Substitutions in a Minibinder Against a Thermococcus HEAT Repeat Protein

Target, a HEAT repeat domain-containing protein from Thermococcus (possibly one domain of it): MAFLSFGSKKGKVQKMLEESQFELLLQEAVKDKKIREALFELLSSNNPGVVGDALLTITNLVESNPDVVKGHFNEDTFRKILGLTESRNPYVRENAMTLAYAIVKTYPELLDKYRAWIVEELGKQLETGDKNQKGFALMIIGELGLRELSEKVREFVDVEDKVILPFEGKKWVKLGDIAKEALEKL

Starting design, a 68-residue minibinder: MLDRILSYIAAHAEFLKKEGVMSDEERNRIAKEALAEYDRIEKEGGSEEEIKAFFNKMRFILRNLAQQ

Structure prediction before any mutation:
Amino acid sequence: MAFLSFGSKKGKVQKMLEESQFELLLQEAVKDKKIREALFELLSSNNPGVVGDALLTITNLVESNPDVVKGHFNEDTFRKILGLTESRNPYVRENAMTLAYAIVKTYPELLDKYRAWIVEELGKQLETGDKNQKGFALMIIGELGLRELSEKVREFVDVEDKVILPFEGKKWVKLGDIAKEALEKL
Amino acid sequence: MLDRILSYIAAHAEFLKKEGVMSDEERNRIAKEALAEYDRIEKEGGSEEEIKAFFNKMRFILRNLAQQ
């Protein structure tokens, strides 16, 4: 039997992204599970522009049609997205943070199943991440109520470093203030 | 959308600083122009079309850096 691209629409979706057909792609992704599957497969592309475009398209689906895309989020896909928030590529990193936050706000109960792993990963980000990564992690810890990390979060309350993150009110905000907000939610 | 635009502006400025291929004056000029547009829209408001155009402008700047 000849090999088959088993109904994969990865090539079509990548071409649509390259041609900037973002609105049409979003319309098709709402209607077609194979288009949504292709978007998630493209998160593993070796082309950062394609990865960033896919992240943003998925974010738009979460915001416009959350029930349609919910079933695509599992441990593997969330691990991938959270890992992309650590990308050295600014387009990938910013879009991954935006998507991760949208998932946290839209499907908080979904992430309860992965709590232990998320605690471990965000703890690592607090230790090894740059200031923007640390700020992102602090926000997610607060939003998810990850009390397991309370002591690590407290280590940040006096940190004067300032960050800008793709979230409301995070224009030149001290990491210490983000940490205090997180502690209030814990 | 404005929070994403601001974050893209910051990410672009950080990238230009790390690359070191541009004078501080040129980098500061680019950042100041983008921030002035952002500040105007934040203070005065903007149409949905104006804000979307600003978002796409910053998106494509970052996307083009990603492909290099």
């Amino acid at each position: 039997m000849a090999f088959l691209s088993f109904g994969s629409k990865k090539g079509k979706v990548q071409k649509m992204l390259e041609e900037s057909q973002f609105e049409l792609l979003l319309q098709e992704a709402v209607k077609d599970k194979k288009i949504r599957e292709a978007l998630f497969e493209l998160l593993s592309s070796n082309n950062p522009g394609v990865v960033g475009d896919a992240l943003l398209t998925i974010t738009n689906l979460v915001e416009s049609n959350p029930d349609v895309v919910k079933g695509h989020f599992n441990e593997d896909t969330f691990r991938k997205i959270l890992g992309l928030t650590e990308s050295r590529n600014p387009y990938v990193r910013e879009n991954a943070m935006t998507l991760a936050y949208a998932i946290v706000k839209t499907y908080p109960e979904l992430l309860d199943k992965y709590r232990a792993w998320i605690v471990e990963e965000l703890g690592k980000q607090l230790e090894t991440g740059d200031k923007n990564q640390k700020g992102f992690a602090l926000m997610i810890i607060g939003e998810l109520g990850l009390r397991e990390l309370s002591e690590k979060v407290r280590e940040f309350v006096d940190v004067e470093d300032k960050v800008i993150l793709p979230f409301e009110g995070k224009k030149w905000v001290k990491l210490g203030d983000i940490a205090k907000e997180a502690l209030e939610k814990l | 959308m404005l929070d994403r635009i601001l974050s893209y502006i910051a990410a672009h400025a950080e990238f230009l600083k790390k690359e070191g291929v541009m004078s501080d004056e040129e980098r500061n000029r680019i950042a100041k122009e983008a921030l002035a547009e952002y500040d105007r829209i934040e203070k005065e408001g903007g149409s949905e079309e104006e804000i979307k155009a600003f978002f796409n402008k910053m998106r494509f700047i970052l996307r083009n850096l990603a492909q290099q």

The site on the target was largely helical. It included the nonpolar F22, L56 and P90, the aromatic Y91, the polar N95 and the acidic D53, E63 and E94, and it extended to I164 on a strand and the following loop through K171. The binder faced it mainly with helices 1 and 3. Each round altered the baseline, the best design up to that point. All structures and changes in binding described here were computed, and none was measured.

Round 1. The substitution R63->M in binder helix 3 was predicted to weaken binding greatly, and it was discarded. The arginine had packed against target D53 and Y91 and formed a salt bridge with D53. The variant could not be placed on the target with confidence. Methionine is long and flexible but uncharged, so the likely cause was the loss of a positive partner for the aspartate.

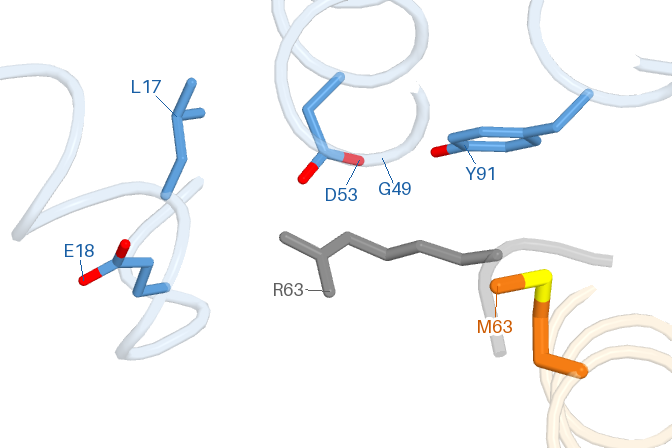
R63->M laid onto the baseline pose near target G49, D53 and Y91, with the old side chain gray, the new one orange and target residues blue. In every panel, a dashed line is a polar contact in that particular model; the text goes by what most predictions agree on, which may be fewer bonds.

Round 2. With D3->E and A10->L together in helix 1, predicted affinity was much lower, and neither was kept. Binder D3 had rested on target F167 and E168 and hydrogen-bonded to the E168 backbone, while binder A10 lay against target I164. No reliable pose emerged. The longer glutamate may have overshot the backbone, or leucine may have crowded I164, but the pair could not separate these explanations.

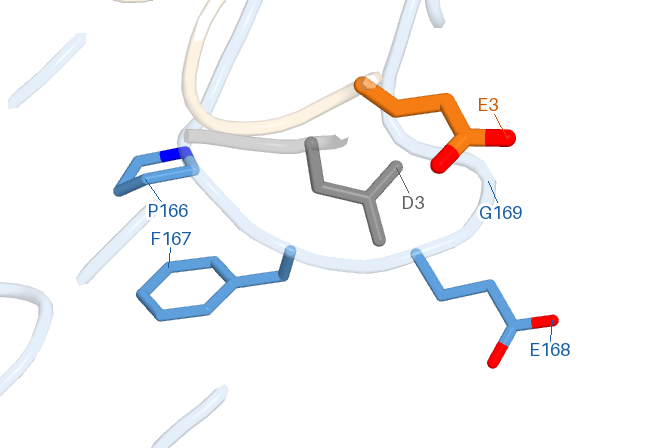
D3->E laid onto the baseline pose beside target P166, F167, E168 and G169.

Round 3. A66->F, near the end of helix 3, was expected to reduce affinity sharply and was rejected. The alanine had packed on target Y91. Phenylalanine reached both P90 and Y91, while binder F60 lost its contact with target F22. The large ring may have shifted the helix, although the contacts alone did not account for so large a penalty.

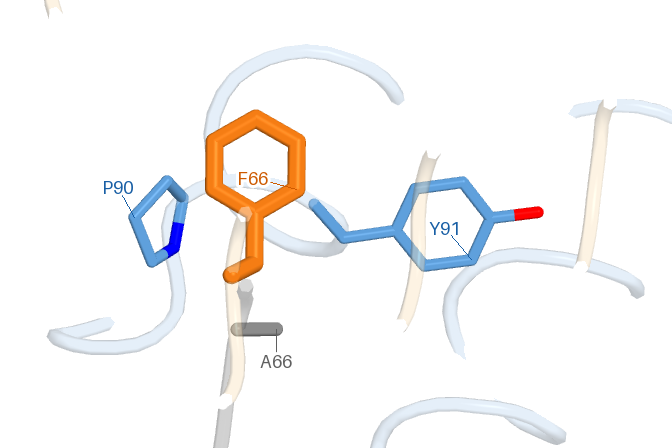
A66->F beside target P90 and Y91, with the old binder laid onto the new pose.

Round 4. Q67->S, also at the end of helix 3, was predicted to diminish binding greatly, leaving the baseline in place. The glutamine had only grazed target N47 and G49, yet the serine variant had no dependable pose. Serine is shorter and lacks the amide, but the loss of such faint contacts did not readily explain the result.

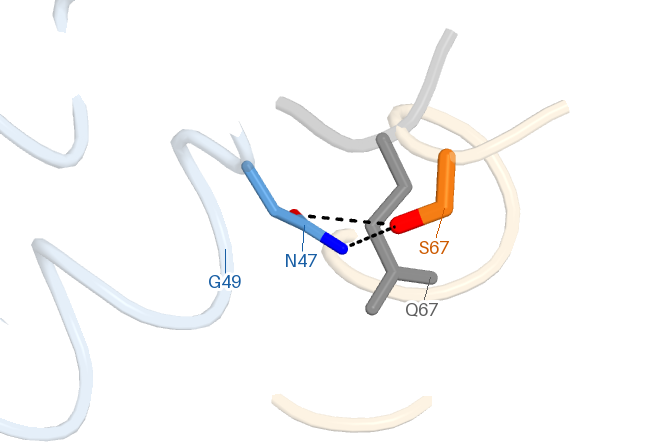
Q67->S near target N47 and G49.

Round 5. After Y8->I in helix 1, predicted binding was greatly reduced, and tyrosine was retained. Its side chain had packed on target E94, and it had hydrogen-bonded to target N95. Isoleucine, shorter and without a hydroxyl, only brushed E94, which suggested that the position needed reach and a polar tip. Binder Q67 gained a hydrogen bond to target N47 and packing on G49, evidently too little to compensate.

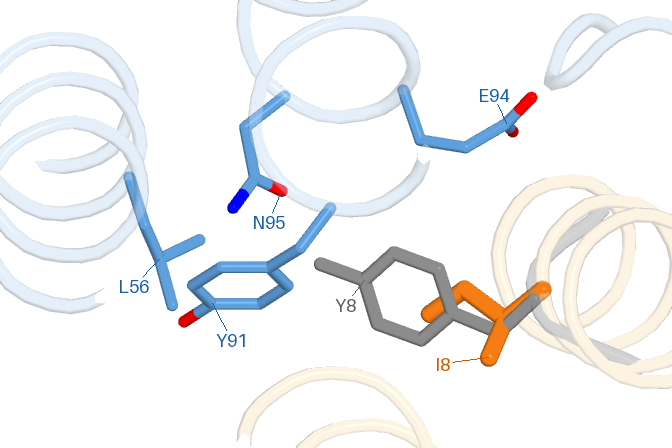
Y8->I among target L56, Y91, E94 and N95.

Round 6. R59->K in helix 3 was predicted to weaken binding severely and was not adopted. This arginine had packed on target F22, L56 and Y91, formed a salt bridge with D53 and hydrogen-bonded to Y91. Lysine preserved the charge, but the complex could no longer be modelled confidently. Arginine's broad, flat guanidinium group can engage several partners at once, which the shorter lysine probably could not do here.

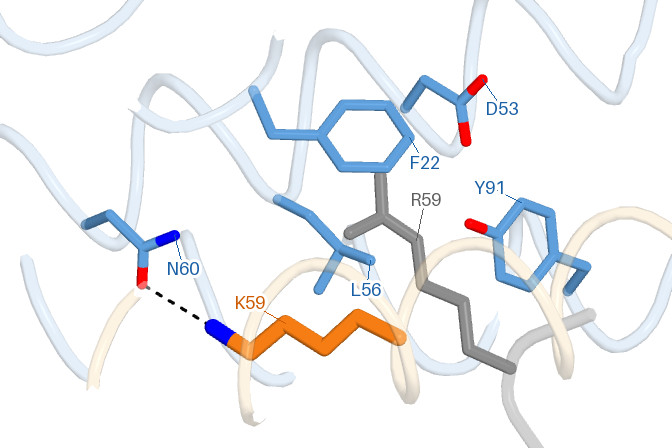
R59->K among target F22, D53, L56 and Y91.

Round 7. For L6->Y in helix 1, predicted affinity was far lower, and the baseline stood. Leucine had packed against target I164 and K171, whereas the tyrosine variant had no trustworthy pose. Isoleucine and the hydrocarbon stem of lysine offer a nonpolar surface, which may have accommodated the added length and polarity of a hydroxyl-tipped ring poorly.

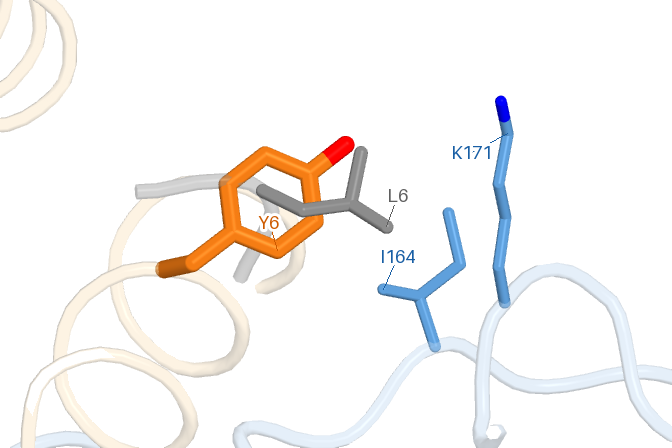
L6->Y laid onto the baseline pose beside target I164 and K171.

Round 8. R63->L was expected to reduce affinity greatly and was set aside. As with methionine, no confident arrangement replaced the one in which arginine met target D53 and Y91. Leucine suits a helix and can pack on an aromatic ring, but it cannot form a salt bridge. This again pointed to the charge pairing with D53.

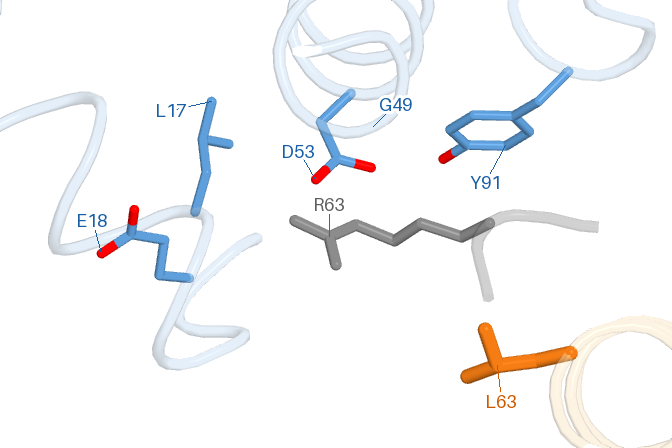
R63->L laid onto the baseline pose near target G49, D53 and Y91.

Round 9. With A10->V in helix 1, predicted binding was essentially unchanged, so alanine stayed. Valine packed on target I164 just as alanine had, and binder F60 lost its contact with target F22 at no evident net cost. Position 10 apparently had room for a slightly larger nonpolar group. This did not establish whether the still larger leucine had caused the outcome of round 2.

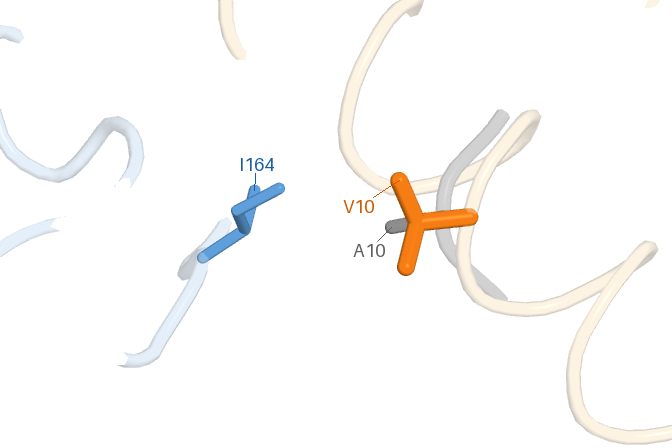
A10->V beside target I164.

Round 10. The pair L6->F and Q67->N was predicted to strengthen binding, and the variant became the baseline. Phenylalanine in helix 1 kept the packing on target I164 and K171, and binder Y38 in helix 2 gained a hydrogen bond to K171. In helix 3, asparagine replaced glutamine's glancing contacts with a hydrogen bond to the backbone of target G49. A broader nonpolar face and a better-placed amide were both plausible benefits, but neither was tested alone. The contrast with round 7 suggested that tyrosine's hydroxyl, more than its ring, had been the difficulty.

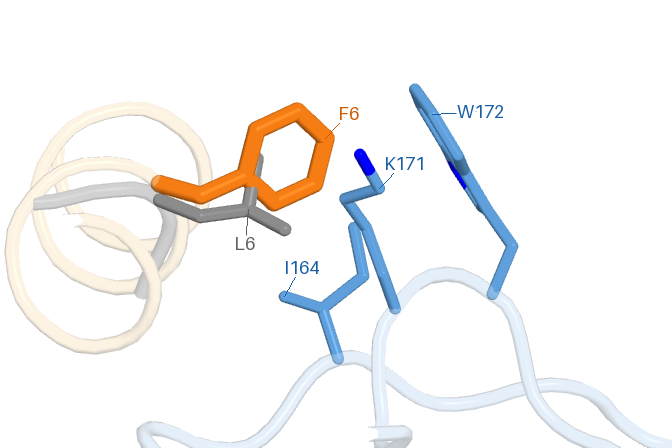
L6->F beside target I164, K171 and W172.

Round 11. N67->K was predicted to diminish binding sharply, so asparagine was kept. The baseline had a hydrogen bond from this residue to the backbone of target G49, while the lysine variant could not be positioned reliably. A long, charged side chain was probably a poor replacement for a compact amide. Together with the serine result, this suggested a preference for an amide at position 67.

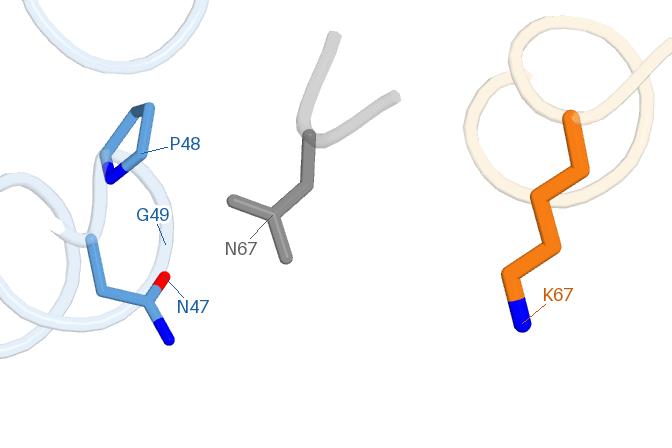
N67->K laid onto the baseline pose near target N47, P48 and G49.

Round 12. Combining F15->Y in helix 1 with F60->Y in helix 3 left predicted affinity about the same, and neither was carried forward. Binder Y15 packed on target P90 as phenylalanine had, consistent with the tendency of aromatic rings to stack against proline. Binder Y60 lost the packing on target F22 and had no persistent target contact. As in round 9, that packing appeared dispensable.

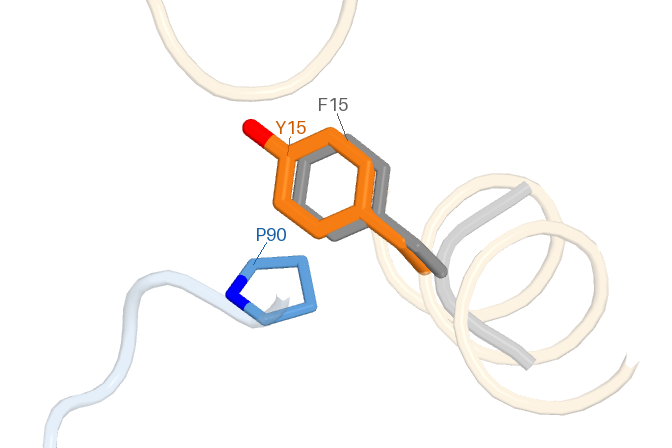
F15->Y beside target P90.

Round 13. L16->S in helix 1 was expected to enhance affinity, and it joined F6 and N67 in the baseline. Neither leucine nor serine made a lasting contact with the target, so the interface did not explain the gain. The small polar residue may have acted indirectly, through the binder's own shape or packing.

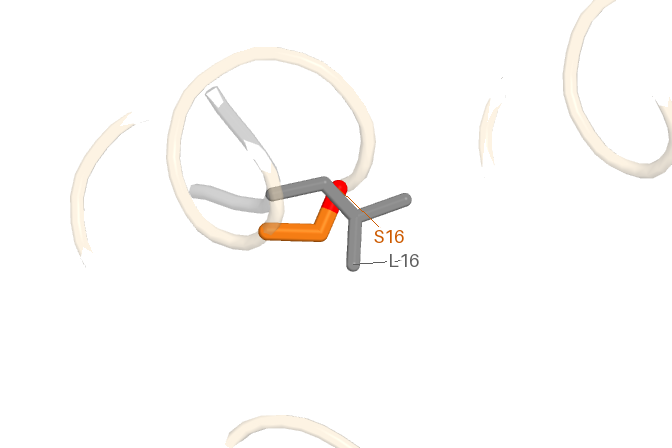
L16->S, with no target residue close enough to be drawn.

Round 14. With K52->F in helix 3, predicted binding was much reduced, and the substitution was dropped. Lysine had only skimmed target E23, whereas phenylalanine packed on target F22, and binder A66 picked up packing on target Y91. In helix 1, however, binder R4 lost its packing on target T98, and binder Y8 and A11 lost theirs on target E94. The new aromatic contact may have tilted the binder, trading a local gain for a poorer fit elsewhere.

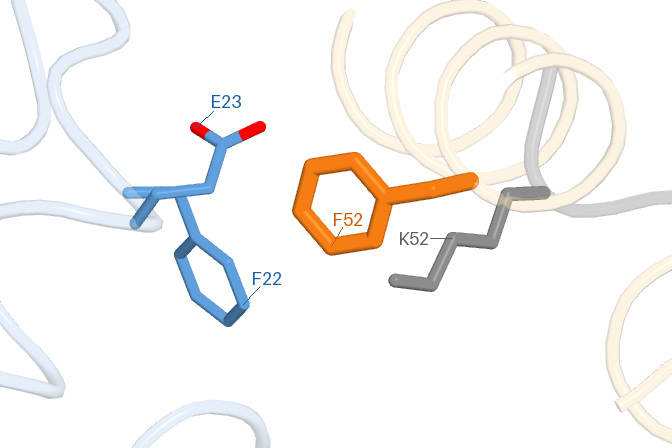
K52->F near target F22 and E23.

Round 15. Together, S7->M in helix 1 and R59->Y in helix 3 were predicted to weaken binding greatly, and both were rejected. Binder S7 had hydrogen-bonded to target E94 and packed on P166, and binder R59 had linked target F22, D53, L56 and Y91. The variant had no credible pose. Methionine lacked serine's hydroxyl and tyrosine lacked arginine's charge, so either could have contributed. Given round 6, losing R59 might have sufficed.

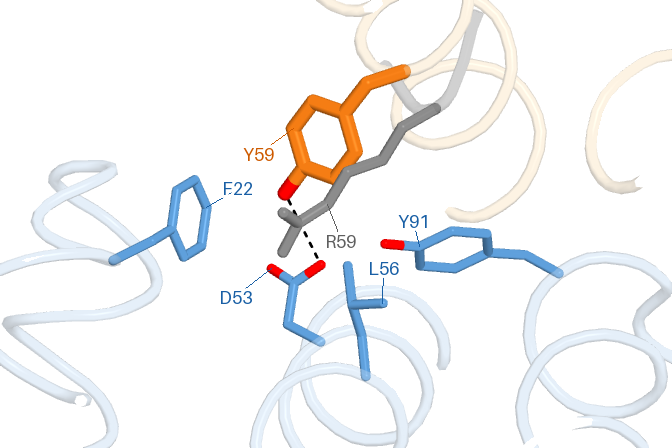
R59->Y among target F22, D53, L56 and Y91.

Round 16. F60->Y, this time alone, left predicted binding practically unchanged and was not retained. Tyrosine kept the packing on target F22 and added a hydrogen bond to target S20, while binder K52 formed a salt bridge with target E23. Polar contacts at the rim of an interface compete with water, which may explain why these brought no net benefit.

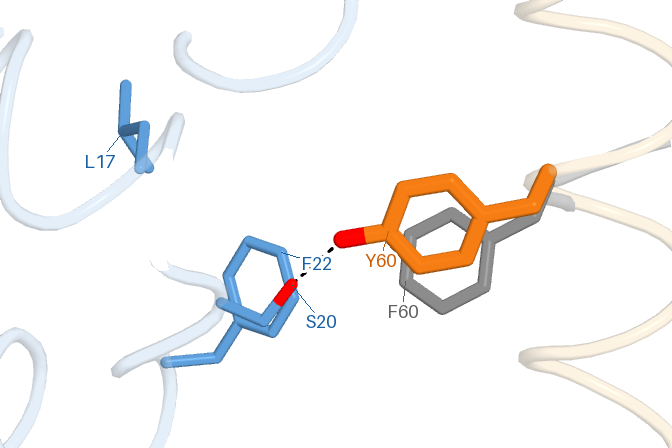
F60->Y near target L17, S20 and F22.

Round 17. For R59->W, predicted affinity was far lower, and arginine remained. The variant had no secure pose. Tryptophan could in principle cover target F22, L56 and Y91, but it is bulky and cannot form the salt bridge with D53. Lysine had offered charge and the aromatic residues a flat surface, and the position seemed to need arginine's combination of the two.

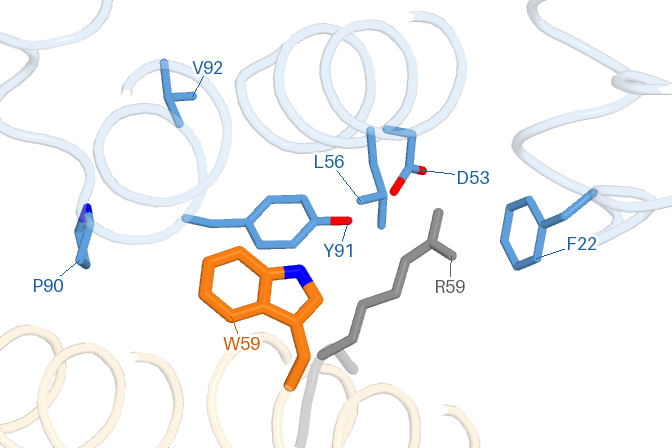
R59->W laid onto the baseline pose among target F22, D53, L56, P90 and Y91.

Round 18. R63->H was expected to reduce affinity markedly, and the baseline was kept. The arginine by then packed on target G49 as well as D53 and Y91, with its salt bridge to D53 intact. The histidine variant could not be placed with any certainty. Histidine is shorter and mostly uncharged at neutral pH, so, like methionine and leucine, it probably left D53 without an adequate partner.

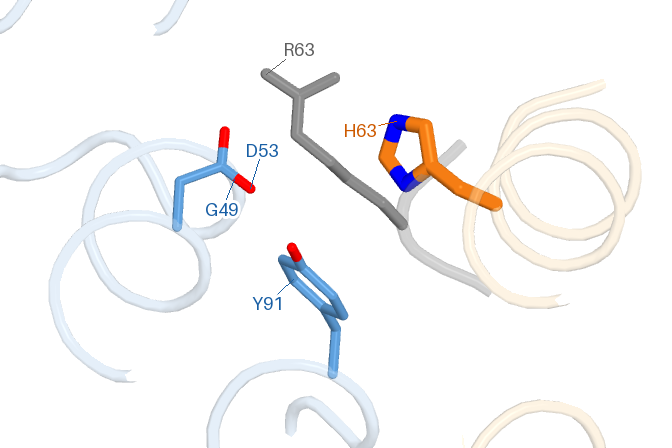
R63->H laid onto the baseline pose near target G49, D53 and Y91.

The best design was the baseline set in round 13, carrying L6->F, L16->S and Q67->N. Its interface was modelled with confidence, and its predicted affinity was much higher than that of the starting design.

Final design: MLDRIFSYIAAHAEFSKKEGVMSDEERNRIAKEALAEYDRIEKEGGSEEEIKAFFNKMRFILRNLANQ

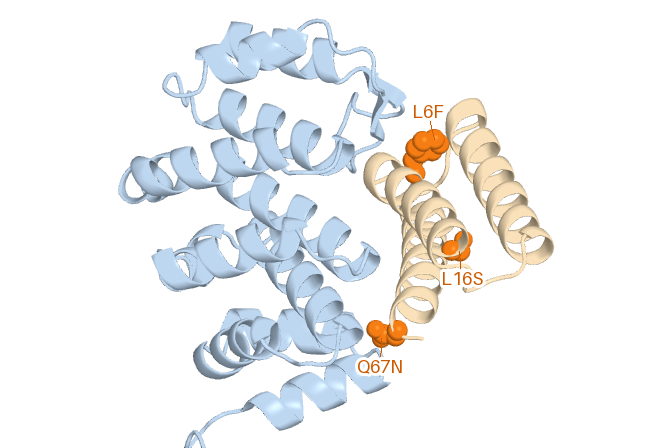
The whole final complex, with the target pale blue, the binder pale orange and the side chains that differ from the start as orange spheres.

The predictions favored, above all, arginines at binder positions 59 and 63, each pairing with target D53 and packing on Y91. At position 8 they preferred tyrosine, reaching target E94 and N95, to isoleucine. They also favored phenylalanine at position 6 against target I164 and K171 together with asparagine at position 67 against the G49 backbone, and serine over leucine at position 16, away from the interface. Position 10 accepted alanine or valine, and positions 15 and 60 accepted phenylalanine or tyrosine.

Other binder residues contributed modelled contacts but were never varied alone. D3 met the backbone of target E168, R4 paired with target E63, S7 bonded to target E94, and Y38 and E42 engaged target K171. F55 and L62 supplied nonpolar packing on target L56 and on P90 and Y91, respectively.

The predictions disfavored every tested replacement of R59 or R63, even lysine at 59, along with tyrosine at position 6, serine or lysine at 67, and phenylalanine at 52 or 66. Overall, they favored keeping the arginine network around target D53 and Y91 and fitting nonpolar and hydrogen-bonding groups around it without disturbing the seating of either helix.